# A nanobody against a NIPSNAP domain-containing protein

A tryptophan on a helix is the landmark of this site on a NIPSNAP domain-containing protein from Pseudomonadota. The site also includes other nonpolar helix residues and strands bearing charged side chains.

Target sequence: MIYELRQYTVAAGRMEECQVLFQDVIDPLFKEVGIRPVGYWQPRERDGQTFVYLLAFESAASREAVWPRFIEHPRWQEAKSRFPDGVPPYEKVVPTILDAMSYSPLP

Starting nanobody: QLQLVESGGGLVQAGGSMRLSCAASRNSDINYMGWHRQAPGKQRELVAKISYTSTEYADSVKGRFTISRDNTKNTVYLQMNSLKVEDTAVYYCAALSTARMLEYWGQGTQVTVSS

Computed backbone of the complex, before any changes:
Amino acid sequence: MIYELRQYTVAAGRMEECQVLFQDVIDPLFKEVGIRPVGYWQPRERDGQTFVYLLAFESAASREAVWPRFIEHPRWQEAKSRFPDGVPPYEKVVPTILDAMSYSPLP
Amino acid sequence: QLQLVESGGGLVQAGGSMRLSCAASRNSDINYMGWHRQAPGKQRELVAKISYTSTEYADSVKGRFTISRDNTKNTVYLQMNSLKVEDTAVYYCAALSTARMLEYWGQGTQVTVSS
């Protein structure tokens, strides 16, 4: 198992749009194509722009295989076509690929 | 913003060879890079793509075209040998960014194969 931590800076004023996008499109599509969400979070003290989530993959190879299924999926393509001026609600995305430490409760 | 810069292309006689290249402005979290082509009146089709673990070719180009990647320069190359008139098309570089969840495209380069 490997994990991918994704840290988003959401565009100012677009957090609600971003959460609707995740709830209605991205999360269901992750599950459909075999990307495994562990959880989605905001900081307890809201700044309106920070959103974080963790994905699980069986291996680096499986991660490489499943991301194209999501990105090329017609429902994701349709969602992208509706972004105002073609601009997604997330300004910055910082992905970090993680291996579990030996004491981690997740493998 | 990821940018793709294509080079190569032009006019070549059937049976000849040509090499296309495409450089990505950033290496950040690119799953694959590759080439698509669009002939007049046709839909855009995959020609070849390369990831860290695999390569893929359209059946119509197998044995004639070779894709390779220089990860130190974020550059992909398409070596096209034994060119046919049917290979005439605009060739587009593509890169798939998992960080942005977007597919990026170059402006395209014309390849014309004359008989």

Numbering runs sequentially along each chain, without an antibody scheme. That tryptophan, the target's Trp67, initially met the binder's CDR3 loop, while CDR1 and CDR2 reached the target's Glu64. All structures and binding effects here were predicted by a model, and experiments might show otherwise.

## 1. N31K, R100H, M101Y and L102Y

The binder's Asn31 touched the target's Glu64 and Pro68, Arg100 hydrogen-bonded to target Tyr90 and Glu91, Met101 lay against target Trp67, Phe70, Trp76 and Tyr90, and Leu102 met target Lys80. Predicted binding was greatly reduced. No reliable pose emerged, leaving the cause unclear.

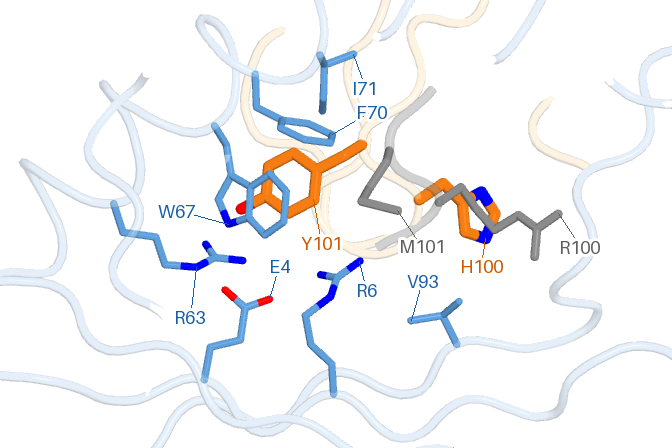
M101Y and R100H laid onto the earlier pose near target Arg6, Trp67 and Val93, with old side chains gray, new ones orange and target residues blue. The close-ups each come from a single predicted structure, whose polar contacts are dashed; the text goes by what most predictions agree on, which may be fewer bonds.

## 2. D29S and M101W

The binder's Asp29 formed a salt bridge with target Arg63, and Met101 sat among the target's aromatic rings. These mutations were expected to hurt badly. The variant could not be placed with confidence; tryptophan may have been too bulky, though it was not tested alone.

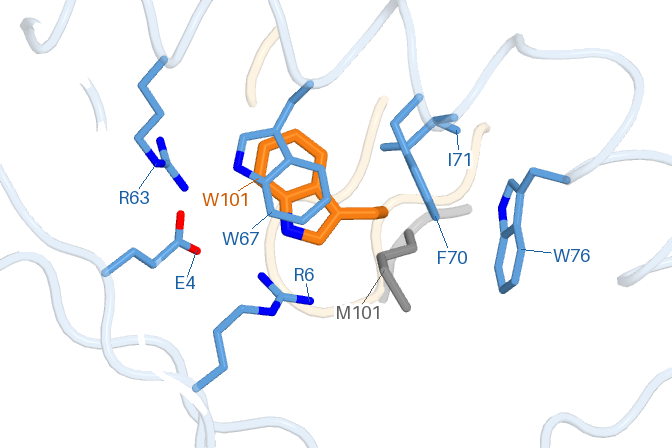
M101W laid onto the earlier pose among target Trp67, Phe70 and Trp76.

## 3. D29S and Y32R

The same mutation of Asp29 accompanied replacement of the binder's Tyr32, which rested on target Pro68 and hydrogen-bonded to target Glu72. The pair was predicted to be very harmful. There was no dependable structure to explain why, and the starting design was kept.

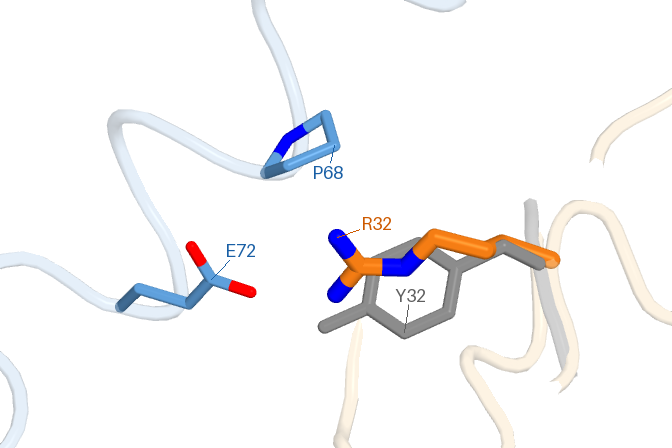
Y32R laid onto the earlier pose beside target Pro68 and Glu72.

## 4. D29G, N31L, S51G and R100F

Despite its salt bridge, the binder's Asp29 lay near the like-charged target Glu4. Binder Asn31 and Ser51 hydrogen-bonded to target Glu64, and Arg100 to the backbone of target Tyr90 and Glu91. Predicted binding was improved, making this the best design so far.

The new Phe100 spread across target Pro88 and Tyr90 through Val93, and Leu31 covered target Glu64 and Pro68. Both glycines made little contact, while binder Thr53 gained target Ala60, Ala61 and Glu64. Trading polar contacts, which compete with water, for nonpolar packing probably helped, but no mutation could be credited alone.

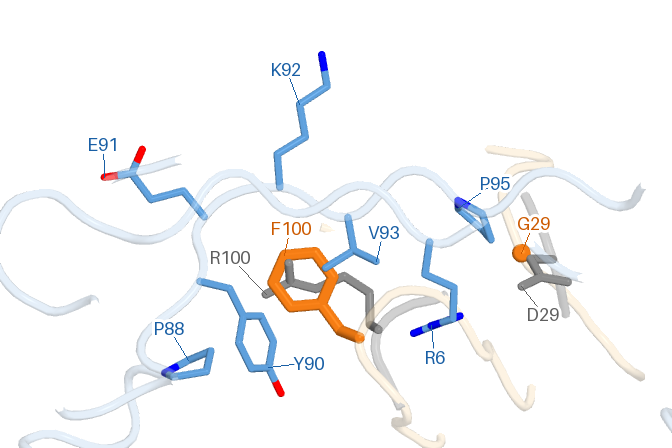
R100F and D29G with target Pro88, Tyr90, Val93 and Pro95.

## 5. L96Y, S97F, T98D and F100E

In variant 4, binder Leu96 rested on target Pro68 and Ile71, Ser97 grazed that isoleucine, Thr98 met target Arg6 and Trp67, and Phe100 covered the patch around target Tyr90. Predicted binding was sharply reduced.

Glu100 made only a backbone hydrogen bond to target Tyr90, and Asp98 paired with target Arg63 but approached target Glu4. Lost packing and charge repulsion plausibly outweighed new salt bridges.

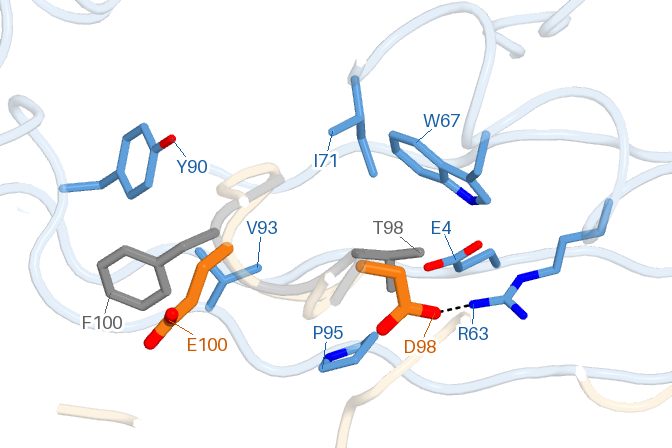
T98D and F100E with target Glu4, Arg63 and Tyr90.

## 6. L31Q and T98E

The binder's Leu31 lay on target Glu64 and Pro68, and Thr98 on target Trp67. The mutations were expected to hurt relative to variant 4.

Gln31 nevertheless added a hydrogen bond to the backbone of target Glu64, and Glu98 a salt bridge to target Arg63. The cost may have come from stripping water off these groups, or from binder Thr53 leaving the target's alanines.

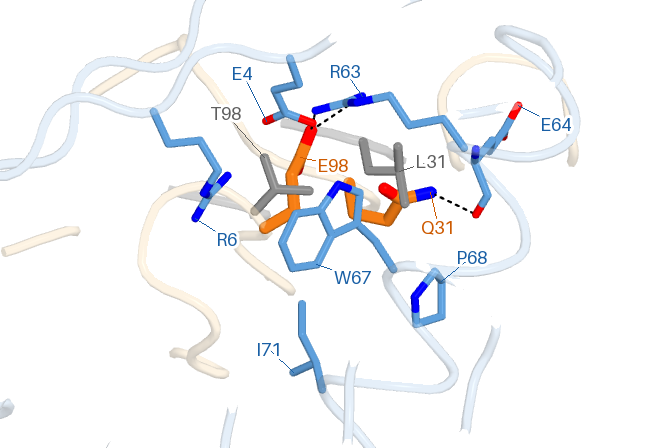
T98E and L31Q with target Arg63, Glu64, Trp67 and Pro68.

## 7. T98Y and L102W

Large aromatics replaced binder Thr98, whose backbone bonded to target Arg6, and Leu102, which leaned on target Lys80. The change was predicted to be severely harmful. Crowding was a possible cause, but no trustworthy pose was available to show it.

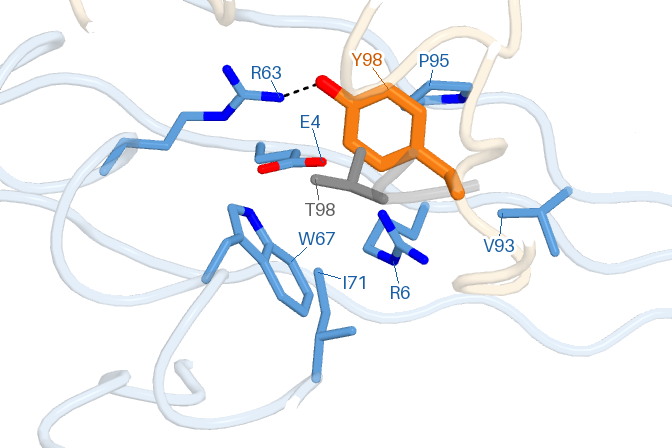
T98Y with target Arg6, Arg63 and Trp67.

## 8. G51R, Y52H, F100I and L102F

Binder Gly51 skimmed target Glu64, to which the backbone of Tyr52 bonded; Phe100 and Leu102 lay by target Tyr90 and Lys80, respectively. Against variant 4, predicted binding was much reduced.

Phe102 reached target Phe83 and Pro88, but Ile100 made only a backbone bond to target Tyr90, and binder residues 52 and 53 lost backbone bonds to target Glu64. Those losses probably dominated.

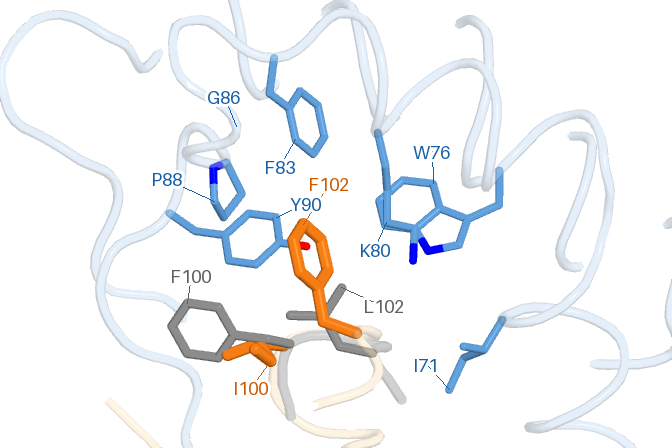
F100I and L102F with target Lys80, Phe83, Pro88 and Tyr90.

## 9. Y32T and M101F

The binder's Tyr32 touched target Pro68, while Met101 nestled against target Trp67, Phe70, Ile71 and Trp76. This pair was expected to help, and it joined the mutations of variant 4 in the best design so far.

Phe101 kept the backbone bond to target Trp76 and packed against target Arg6, Phe30, Trp67, Phe70 and Trp76. Thr32 had no lasting contact, and binder Leu31 gained target Trp67. A ring filling the aromatic pocket more fully was the likely reason, although the mutations were not separated.

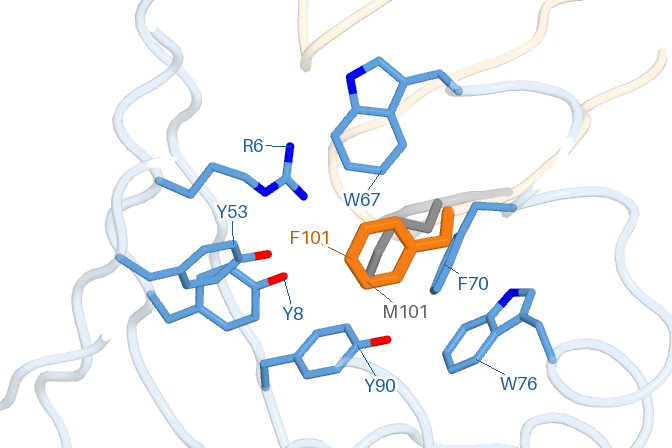
M101F among target Arg6, Trp67, Phe70 and Trp76.

## 10. T32Y, G51S, Y52E and S97G

Binder Thr32 had no steady partner, Gly51 and Ser97 only brushed the target, and Tyr52 held target Glu64 through its backbone. Predicted binding was essentially unchanged, so variant 9 was retained.

Glu52 preserved the backbone bond, which needs no particular side chain. Binder Ser51 gained a hydrogen bond to target Glu64 as Ser54 lost its hold there, perhaps an even exchange.

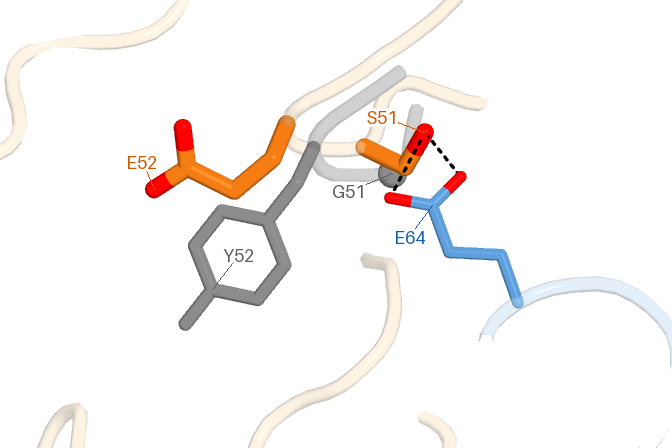
Y52E and G51S beside target Glu64.

## 11. G51Y, S54K, L96W and F101E

The binder's Gly51 and Ser54 adjoined target Glu64, Leu96 met target Pro68 and Ile71, and Phe101 occupied the aromatic pocket. A large reduction in predicted binding followed. No convincing pose was found; placing a carboxylate in a largely nonpolar pocket was one plausible cause.

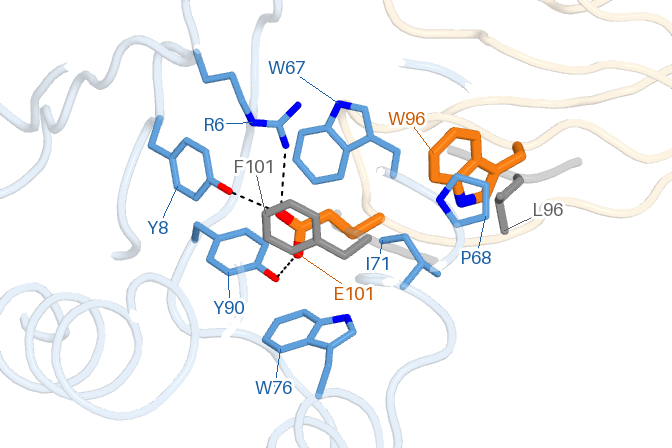
F101E and L96W with target Trp67, Pro68, Ile71 and Trp76.

## 12. G29K, Y52D, L96V and L102R

Binder Gly29 grazed target Pro95, Tyr52 bonded to target Glu64, Leu96 covered target Pro68 and Ile71, and Leu102 met target Lys80. Compared with variant 9, the set was predicted to be harmful.

Lys29 packed against target Pro95 and Asp52 kept its backbone bond, but Val96 and Arg102 scarcely reached the target. Valine may have been too short to stand in for leucine.

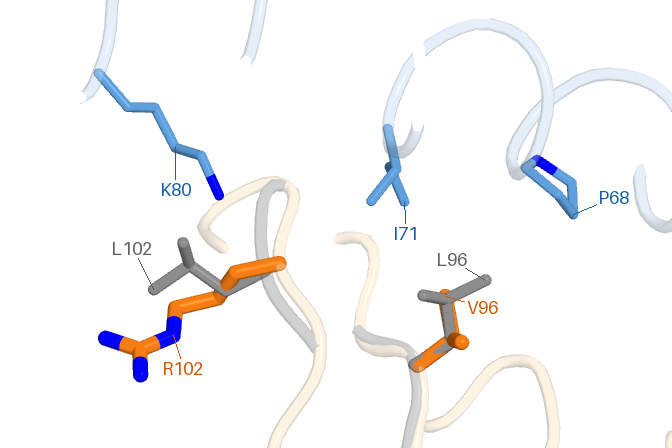
L96V and L102R with target Pro68, Ile71 and Lys80.

## 13. L96S and F100M

The binder's Leu96 sat on the target's helix at Pro68 and Ile71, and Phe100 on its loop and strand around Tyr90. Replacing both was expected to hurt greatly.

Ser96 lost steady contact, and Met100 retained only target Tyr90 and Val93. The nanobody shifted, with its CDR1 backbone now bonding to target Arg63, which suggested that the replaced side chains had helped set the pose.

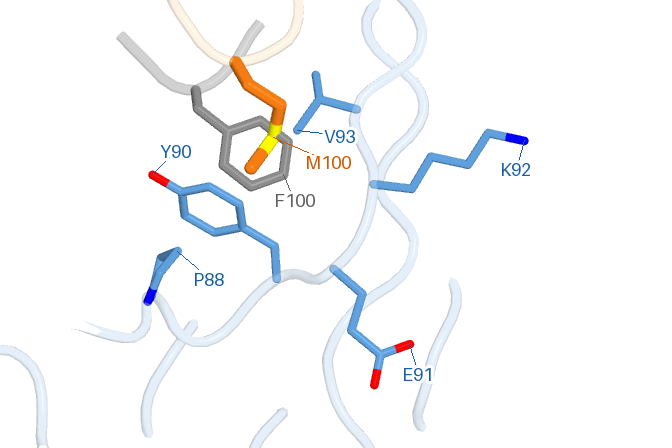
F100M with target Pro88, Tyr90 and Val93.

## 14. T53V and L102G

Binder Thr53 touched target Ala60 and Ala61 and hydrogen-bonded to target Glu64, while Leu102 rested on target Lys80. The mutations were predicted to be harmless, with no clear gain, and were not carried forward.

Val53, similar in shape to threonine, packed against the same residues without hydrogen bonds, and Gly102 made only glancing contact. Apparently neither those bonds nor this leucine was essential.

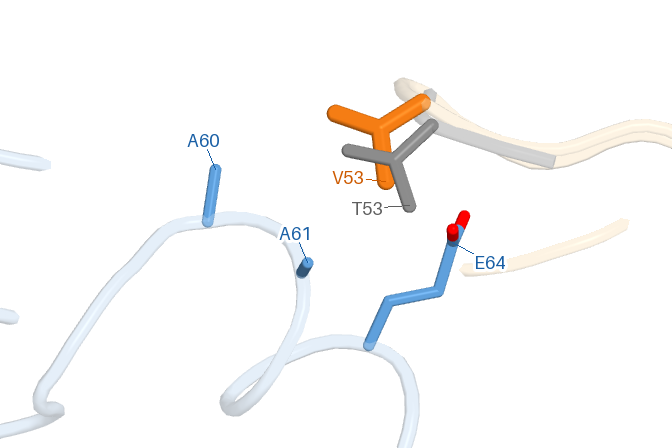
T53V beside target Ala60, Ala61 and Glu64.

## 15. T53R, S54Y, L96E and F100D

The binder's Thr53 and Ser54 bonded to target Glu64, and Leu96 and Phe100 supplied nonpolar packing around target Ile71 and Tyr90. Predicted binding was drastically reduced. The pose was too uncertain to interpret, though acids probably suited neither packing position.

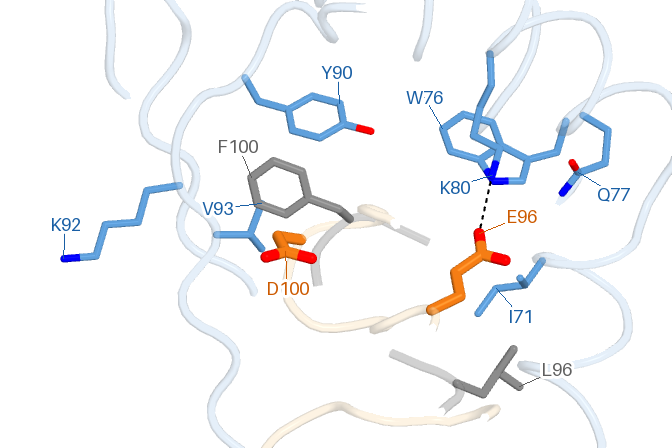
F100D and L96E with target Ile71, Tyr90 and Val93.

## 16. S28D and T53V

Binder Ser28 had no stable contact, whereas Thr53 met target Ala60, Ala61 and Glu64. Predicted binding stayed about level with variant 9, which was kept.

Asp28 also found no partner, and Val53 retained the packing and the backbone bond, again suggesting that threonine's hydroxyl was dispensable.

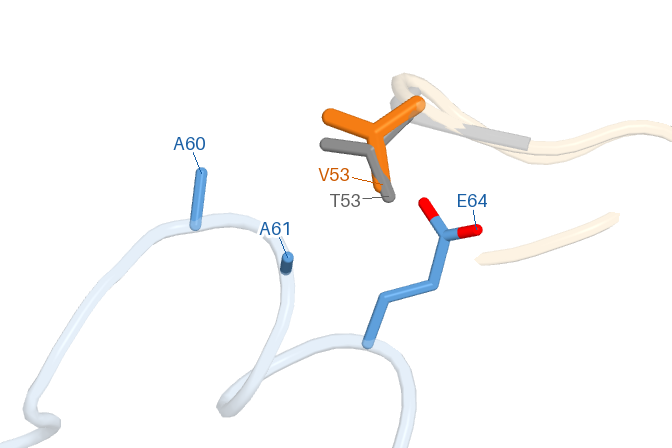
T53V with target Ala60, Ala61 and Glu64.

## The final design and what the target wants

Variant 9 was the best overall, carrying D29G, N31L, Y32T, S51G, R100F and M101F. Its predicted binding was greatly improved over the start, with moderate confidence in the modelled interface.

Final nanobody: QLQLVESGGGLVQAGGSMRLSCAASRNSGILTMGWHRQAPGKQRELVAKIGYTSTEYADSVKGRFTISRDNTKNTVYLQMNSLKVEDTAVYYCAALSTAFFLEYWGQGTQVTVSS

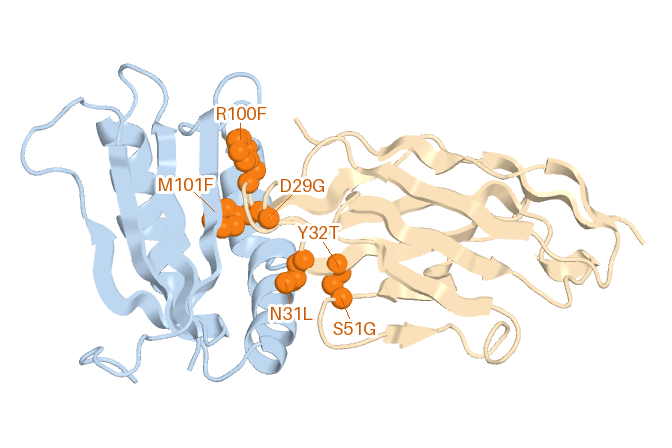
The final complex, with the target pale blue, the binder pale orange and side chains that differ from the start as orange spheres.

The predictions favored a nonpolar CDR3 surface: Phe101 in the pocket around target Trp67, Phe100 across the target's Pro88 to Val93 stretch, and Leu96 on target Pro68 and Ile71. In support, binder Leu31 lay on the target's helix, the backbone of Thr98 and Ala99 held target Arg6, and binder residues 52 to 54 gathered around target Glu64.

The binder tolerated aspartate at 28, tyrosine or threonine at 32, glutamate at 52, valine at 53 and glycine at 102. Because mutations came in groups, individual preferences remained inferences. With that caution, the predictions favored keeping binder positions 51 and 98 small, avoiding acids at 96, 98, 100 and 101, and preserving Leu96 and both phenylalanines, even where a replacement offered a new polar bond.